Interviewer: The target is a bacterial phage integrase, with the sequence: MKQYHDKLKAELWKRDRIKEIPKTWKEAVIRWFDEMQHKRSLIDDQWHVKWLNKYFSHLYLTEISKDLIDEIAKKREDEDVAPASVNCLLAFIRSVLRKAANKWARMM

The starting antibody Fv, numbered sequentially along each chain, is: VH: EVKLQQSGAELVKPGASVKLSCTASGFTITDYAMHWVKQRPGQGLEWIGRIVARAGNIKYDPKFQGKATITVDMYSNIAYLRLTSLTSEDTAVYYCGRLPLSPEQHLWGAGTTVTVSS VL: DIELTQSPSSVPVTLGESVSISCRSSTSVEDFLGIDNLYWFLQRPGQSPQLLIYYASNRFSGVSDRFSGSGSGTDFTLRISRVEAGDFGVYYCLQPGLEDLTFGSGTKLEIK

Here is the predicted structure of the unmutated complex.
Amino acid sequence: MKQYHDKLKAELWKRDRIKEIPKTWKEAVIRWFDEMQHKRSLIDDQWHVKWLNKYFSHLYLTEISKDLIDEIAKKREDEDVAPASVNCLLAFIRSVLRKAANKWARMM
Amino acid sequence: EVKLQQSGAELVKPGASVKLSCTASGFTITDYAMHWVKQRPGQGLEWIGRIVARAGNIKYDPKFQGKATITVDMYSNIAYLRLTSLTSEDTAVYYCGRLPLSPEQHLWGAGTTVTVSS
Amino acid sequence: DIELTQSPSSVPVTLGESVSISCRSSTSVEDFLGIDNLYWFLQRPGQSPQLLIYYASNRFSGVSDRFSGSGSGTDFTLRISRVEAGDFGVYYCLQPGLEDLTFGSGTKLEIK
Repeated sequence: MKQYHDKLKAELWKRDRIKEIPKTWKEAVIRWFDEMQHKRSLIDDQWHVKWLNKYFSHLYLTEISKDLIDEIAKKREDEDVAPASVNCLLAFIRSVLRKAANKWARMM
Repeated sequence: EVKLQQSGAELVKPGASVKLSCTASGFTITDYAMHWVKQRPGQGLEWIGRIVARAGNIKYDPKFQGKATITVDMYSNIAYLRLTSLTSEDTAVYYCGRLPLSPEQHLWGAGTTVTVSS
Repeated sequence: DIELTQSPSSVPVTLGESVSISCRSSTSVEDFLGIDNLYWFLQRPGQSPQLLIYYASNRFSGVSDRFSGSGSGTDFTLRISRVEAGDFGVYYCLQPGLEDLTFGSGTKLEIK
């Protein structure tokens, strides 16, 4: 029992030493939320993710181009929302991408 | 090495208070939400609460409101759990944890046993 | 508030047998990312919990393929094939929220 337990603990300890850099939108969002727990409210950020799921959930970060972001802004505008709502969505996207770029550069 | 080191076992009298510590190594405690979990002998796990030290955000399960106080010393990288007005129902193992959405970053302390002798 | 109810509360098992453990939530565990955010942990006597399954069905690295998770929404199952001595202990499902955690009631796997 103790020997089996010690082996399993050693295997889990090894994995704690290796950090993965987010490569997909979903991975980046998960990391973003884990690092943004200090915000007073994350509810608007969650709604942005829910809305973005149908467009971004299957994408690698490298597939999220300026052209795609422009298309997303137009799709949100077409839903007859206030301009501030579109700006908040875009600010969220940029915040996620900026964190991923900073983490990628430091680890590279 | 990334780990959480918890303080040693406590034997305390009813009505007293106790302060448990959880020292983080290999990461900065203010970058994460730090959780506390209670487990009475032979019972399940109960979430006590969590603290995000950078923002001063603390949330408790209502059951522990007034019983537990969670704090962090950002300079020493230590999370604390203070329990007051101790009774036999507070006899338990208390775990600290870094339990984010990313499963790779889960980290548990080994637990601190508190025994309240009546 | 989400509640997680596990069944059975205890199950005696002979080494080499297979067993299934159920976790039911009062509301869907699907999070804002569209992920069934349900974890399974094993806690051996005197030990801290250890992660087995995340996102309902993904085995954590280094966990034996004898463990498999399934289910979606509100109903989840952990299956343990060919139970070994190291598998005995208490199994918990867990639903992490952004600000809180909800633990299941626990299922004790014990030697028959």

Designer: All structures and outcomes here are predictions, with no measured affinities behind them.

Interviewer: First trial, VH p.Asn57Asp: good idea or bad idea for binding?

Designer: Neither, really; predicted binding holds steady. Asn57, in CDR-H2, only grazes target Gln37 and Lys39, and aspartate makes no lasting contact despite that nearby lysine. The pose shifts, trading some contacts for others, and the starting design remains the running best.

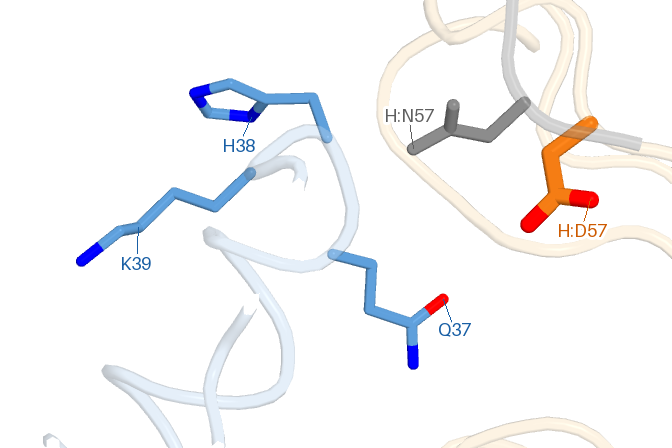
VH p.Asn57Asp near target Gln37, His38 and Lys39, with the old side chain gray, the new one orange and target residues blue. These views use one predicted model apiece and draw its polar contacts as dashes; the discussion ignores those that don't recur across predictions.

Interviewer: Is it correct that VH p.Pro100Tyr + VH p.Ser102Lys + VL p.Ser61Gln outperforms the running best?

Designer: Incorrect; it is predicted to underperform badly, with no reliable pose. In CDR-H3, Pro100 brushes target Asp34 and Ser102 hydrogen-bonds to it, while VL Ser61 has no lasting contact. Losing proline's rigidity or serine's hydroxyl could disturb that loop, but the effects can't be separated.

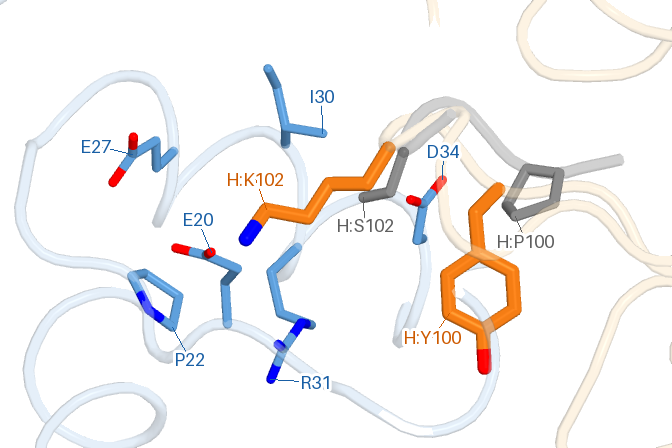
VH p.Pro100Tyr and VH p.Ser102Lys near target Ile30, Arg31 and Asp34.

Interviewer: Tighter or looser binding after VH p.Tyr32Asn + VH p.Val52Phe + VL p.Tyr55Arg?

Designer: Neither, as modelled. VH Asn32 grazes target Asp34 and Glu35, where tyrosine had no stable contact. The larger VH Phe52 adds target His38 to valine's contact with Gln37, and VL Arg55 leans more fully on target Ile30. But VL Leu98 leaves target Leu42 and Gln46 as the pose moves, perhaps cancelling the gains.

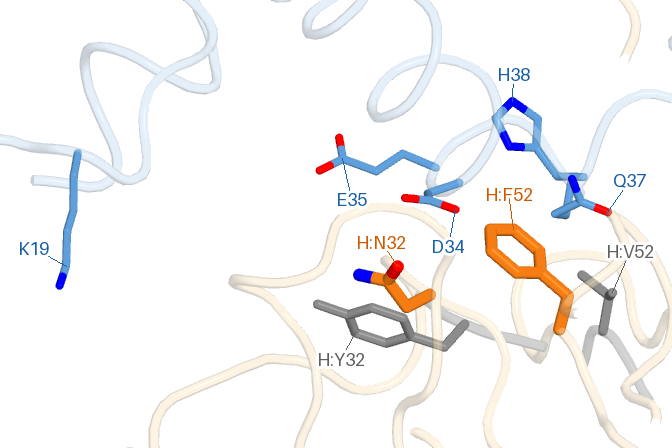
VH p.Tyr32Asn and VH p.Val52Phe near target Asp34, Glu35, Gln37 and His38.

Interviewer: Would VL p.Phe60Lys bind more weakly than the running best, or more strongly?

Designer: Probably neither; the predictions are roughly equal. The pose shifts, but neither side chain at this CDR-L2 position engages the target, which may explain why such different chemistry is tolerated.

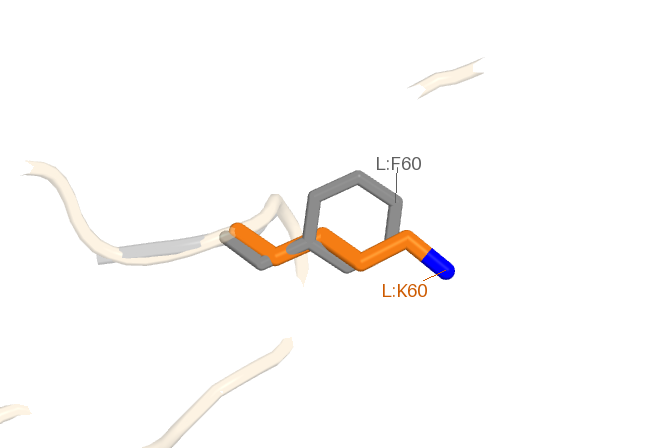
VL p.Phe60Lys, with no target residue close enough to draw.

Interviewer: Does VH p.Arg54Thr make the association less stable?

Designer: No, computed stability is about the same. Threonine rests against target His38 as arginine does, and a small repositioning brings VL Leu33 onto target Lys26. This CDR-H2 contact seems to need neither length nor charge.

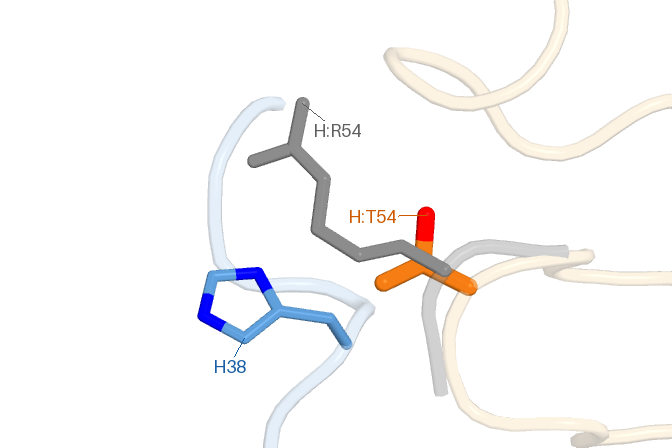
VH p.Arg54Thr beside target His38.

Interviewer: Is VH p.Gln105Phe + VL p.Phe32Ile + VL p.Leu98Ile predicted to improve on the running best?

Designer: No, it is a large step backward, and no dependable pose emerges. VH Gln105 only skims target Asp34, but the other two are well engaged. VL Phe32, in CDR-L1, lies against target Phe33, Gln46, Val49 and Lys50, with a backbone hydrogen bond to Asn53. VL Leu98 meets target Phe33, Leu42 and Gln46. Isoleucines may fit this patch poorly, though no single mutation can be blamed.

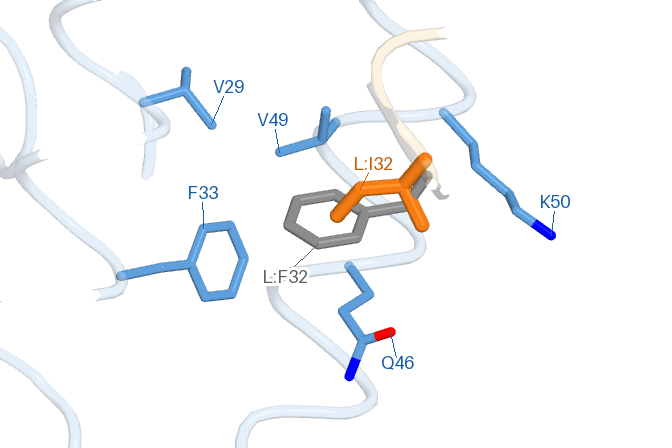
VL p.Phe32Ile among target Phe33, Gln46, Val49 and Lys50.

Interviewer: VH p.Asp31Asn + VH p.Leu101Phe + VL p.Ser61Arg: good idea or bad?

Designer: Bad idea; predicted binding drops. VH Phe101 keeps leucine's backbone hydrogen bond to target Asp34 and adds packing against Ile30. VH Asn31 loses aspartate's faint touch on target Asp34, and VL position 61 stays unengaged. These contacts don't explain the decline.

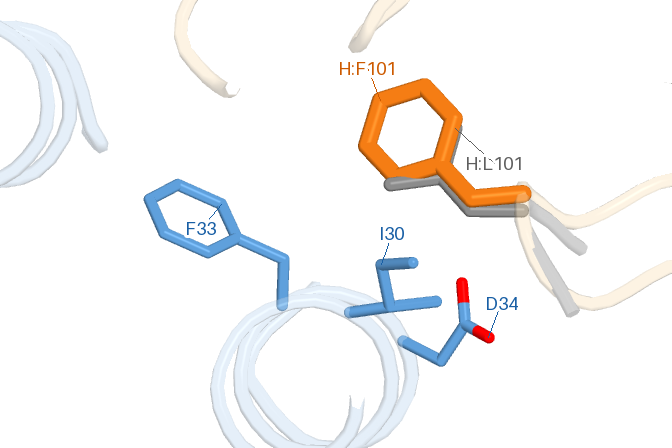
VH p.Leu101Phe near target Ile30, Phe33 and Asp34.

Interviewer: Would it be correct to say VL p.Phe32Leu beats the running best?

Designer: Incorrect; it falls far short in the prediction, with no trustworthy pose. This time the position is isolated. Leucine is still hydrophobic, so I infer that the helical surface around target Phe33 and Val49 needs the ring's size and flat shape too.

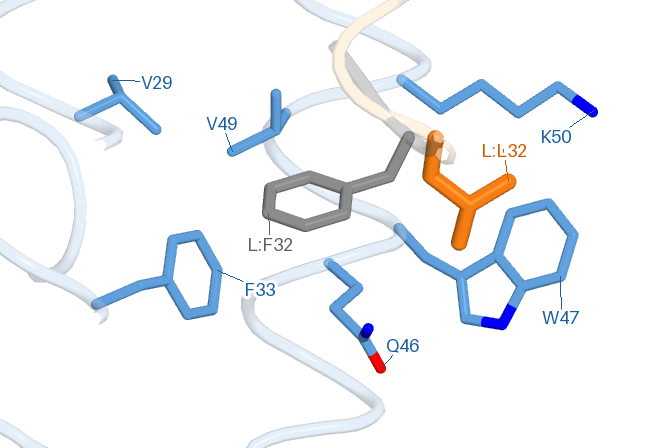
VL p.Phe32Leu among target Phe33, Gln46, Val49 and Lys50.

Interviewer: Tighter or looser after VH p.Tyr32Leu?

Designer: Tighter, by prediction, and it becomes the running best. Tyrosine at this CDR-H1 position has no steady partner, whereas leucine packs against target Asp34 and Glu35. The pose adjusts: VH Asp31 meets target Glu35 and forms a salt bridge with Lys103, and VH Asn57 hydrogen-bonds to the backbone of target Gln37. The smaller side chain may let the loop settle closer.

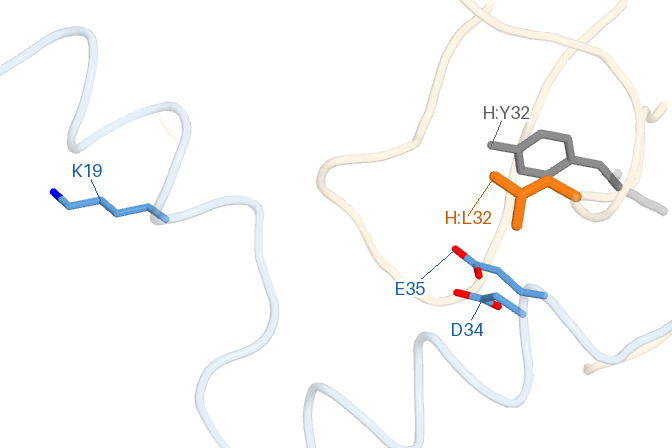
VH p.Tyr32Leu near target Lys19, Asp34 and Glu35.

Interviewer: With VH Leu32 carried forward, would VH p.Arg54Met + VH p.Leu101Thr + VL p.Phe32Tyr bind more weakly or more strongly?

Designer: Much more weakly, the prediction says. Yet VH Met54 keeps target His38, VL Tyr32 keeps phenylalanine's partners, and VH Thr101 retains the backbone bond to target Asp34 while adding another hydrogen bond there and packing against Ile30. VL Leu98 does lose target Phe33. Burying tyrosine's hydroxyl might be costly, but the contacts hardly account for so large a fall.

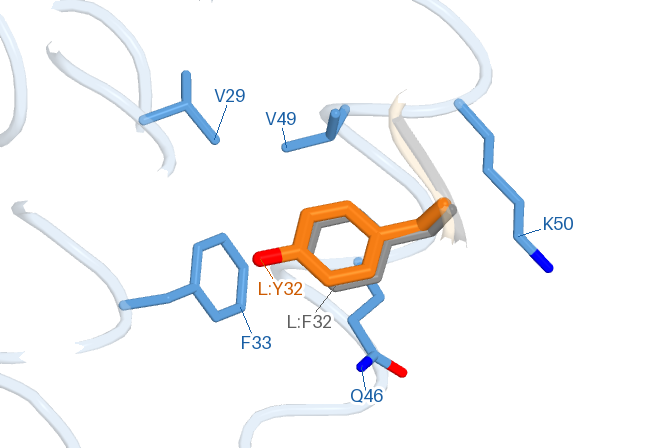
VL p.Phe32Tyr among target Phe33, Gln46, Val49 and Lys50.

Interviewer: Does VH p.Arg54Lys destabilize the association?

Designer: No, modelled stability barely changes. Lysine preserves both the positive charge and the contact with target His38. Like threonine, it suggests a permissive position. Arginine stays.

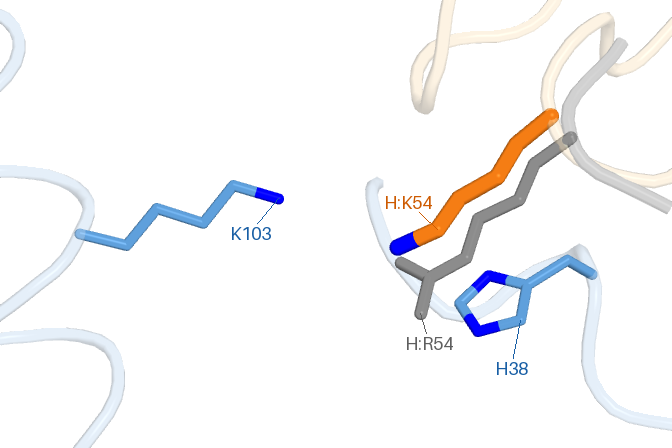
VH p.Arg54Lys near target His38 and Lys103.

Interviewer: Is VH p.Leu32Ile + VH p.Ser102Asn + VL p.Phe32Pro an improvement?

Designer: No, it is a major predicted setback, without a credible pose. It alters VH Leu32's packing on target Asp34 and Glu35, VH Ser102's hydrogen bonding to Asp34, and the VL ring all at once. Proline also restricts the backbone at a position that hydrogen-bonds to target Asn53. Any of these could contribute.

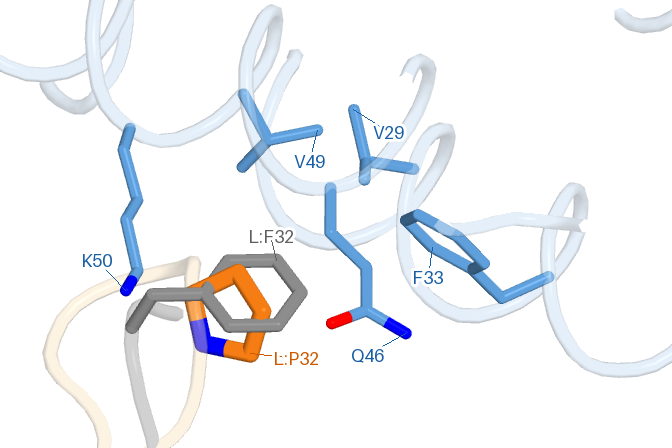
VL p.Phe32Pro among target Phe33, Gln46, Val49 and Lys50.

Interviewer: VL p.Phe32Leu again, now alongside VH Leu32: good idea or bad?

Designer: Bad idea; expected affinity falls, though less steeply than before. A pose survives and shows what is missing: leucine keeps target Gln46 and the backbone bond to Asn53, but loses Phe33, Val49 and Lys50. That supports the idea that the ring spans a surface leucine can't cover.

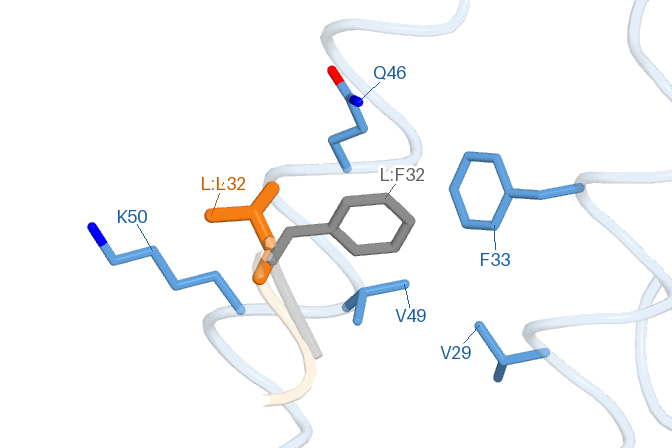
VL p.Phe32Leu in the VH Leu32 design, near target Phe33, Gln46, Val49 and Lys50.

Interviewer: Is it correct that VH p.Gln105Ala outperforms the running best?

Designer: Incorrect; predicted performance is on par. Glutamine now lies against target Arg31, while alanine meets Ile18 instead. VH Arg98 gains a salt bridge with target Asp16, but VH Leu32 loses target Glu35, and VL loses contacts with target Lys26 and Ile30. It looks like an even exchange, and glutamine stays.

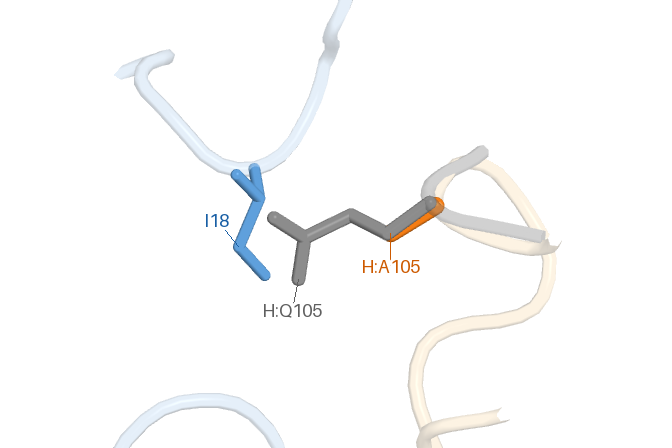
VH p.Gln105Ala beside target Ile18.

Interviewer: Tighter or looser after VH p.Leu99Phe + VH p.Gln105Arg + VL p.Leu33Ile?

Designer: Tighter, as computed, so all three are kept. VH Arg105 trades glutamine's packing on target Arg31 for a salt bridge with Asp16. VL Ile33 holds target Lys26, Val29 and Ile30 but releases Val49, and VH position 99 stays out of contact. In the shifted pose, VH Ala33 gains a backbone hydrogen bond to target Gln37, while VH Asp31 loses target Glu35 and Lys103, and VH Leu32 loses target Asp34. The new charge pair is a plausible benefit, but no variant isolates it.

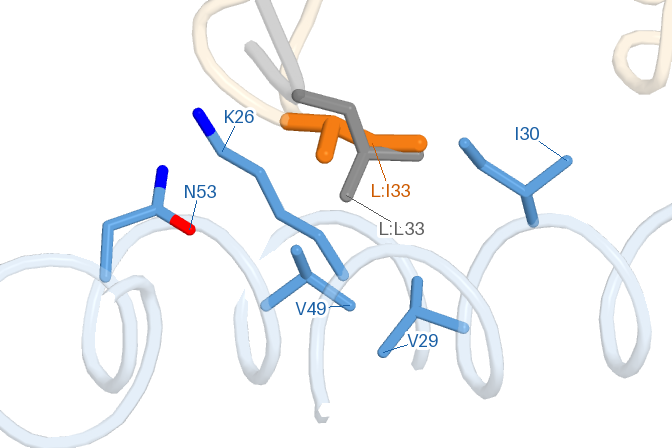
VL p.Leu33Ile near target Lys26, Val29, Ile30 and Val49.

Interviewer: Which design is best overall?

Designer: That one, carrying VH p.Tyr32Leu + VH p.Leu99Phe + VH p.Gln105Arg + VL p.Leu33Ile. It is predicted to bind far better than the start, though its modelled interface is only moderately certain. Its sequence is: VH: EVKLQQSGAELVKPGASVKLSCTASGFTITDLAMHWVKQRPGQGLEWIGRIVARAGNIKYDPKFQGKATITVDMYSNIAYLRLTSLTSEDTAVYYCGRFPLSPERHLWGAGTTVTVSS VL: DIELTQSPSSVPVTLGESVSISCRSSTSVEDFIGIDNLYWFLQRPGQSPQLLIYYASNRFSGVSDRFSGSGSGTDFTLRISRVEAGDFGVYYCLQPGLEDLTFGSGTKLEIK

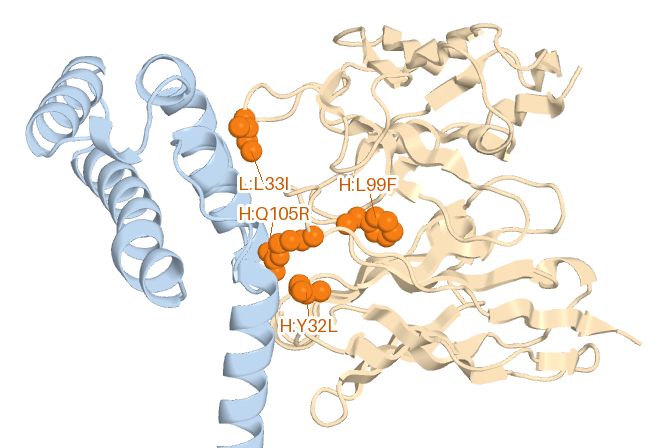
The final complex, with the target pale blue, the binder pale orange and side chains that differ from the start as orange spheres.

Interviewer: What does this target want from a binder?

Designer: The predictions favor phenylalanine at VL 32, covering target Phe33, Gln46, Val49 and Lys50, with an aliphatic neighbor at VL 33 against target Val29 and Ile30. They favor leucine over tyrosine at VH 32, and a CDR-H3 that keeps the backbone hydrogen bonds from VH Leu101 and Ser102 to target Asp34. Positive charge appears to suit target Asp16, which pairs with VH Arg98 and Arg105. VH 54 tolerates threonine or lysine, while VH Glu104 sits near the like-charged target Glu20, an untested liability.

The clearest thing to avoid is shrinking VL Phe32 to leucine. Every variant replacing that residue, or VH Leu101 or Ser102, is predicted to bind worse, although most carry other mutations too.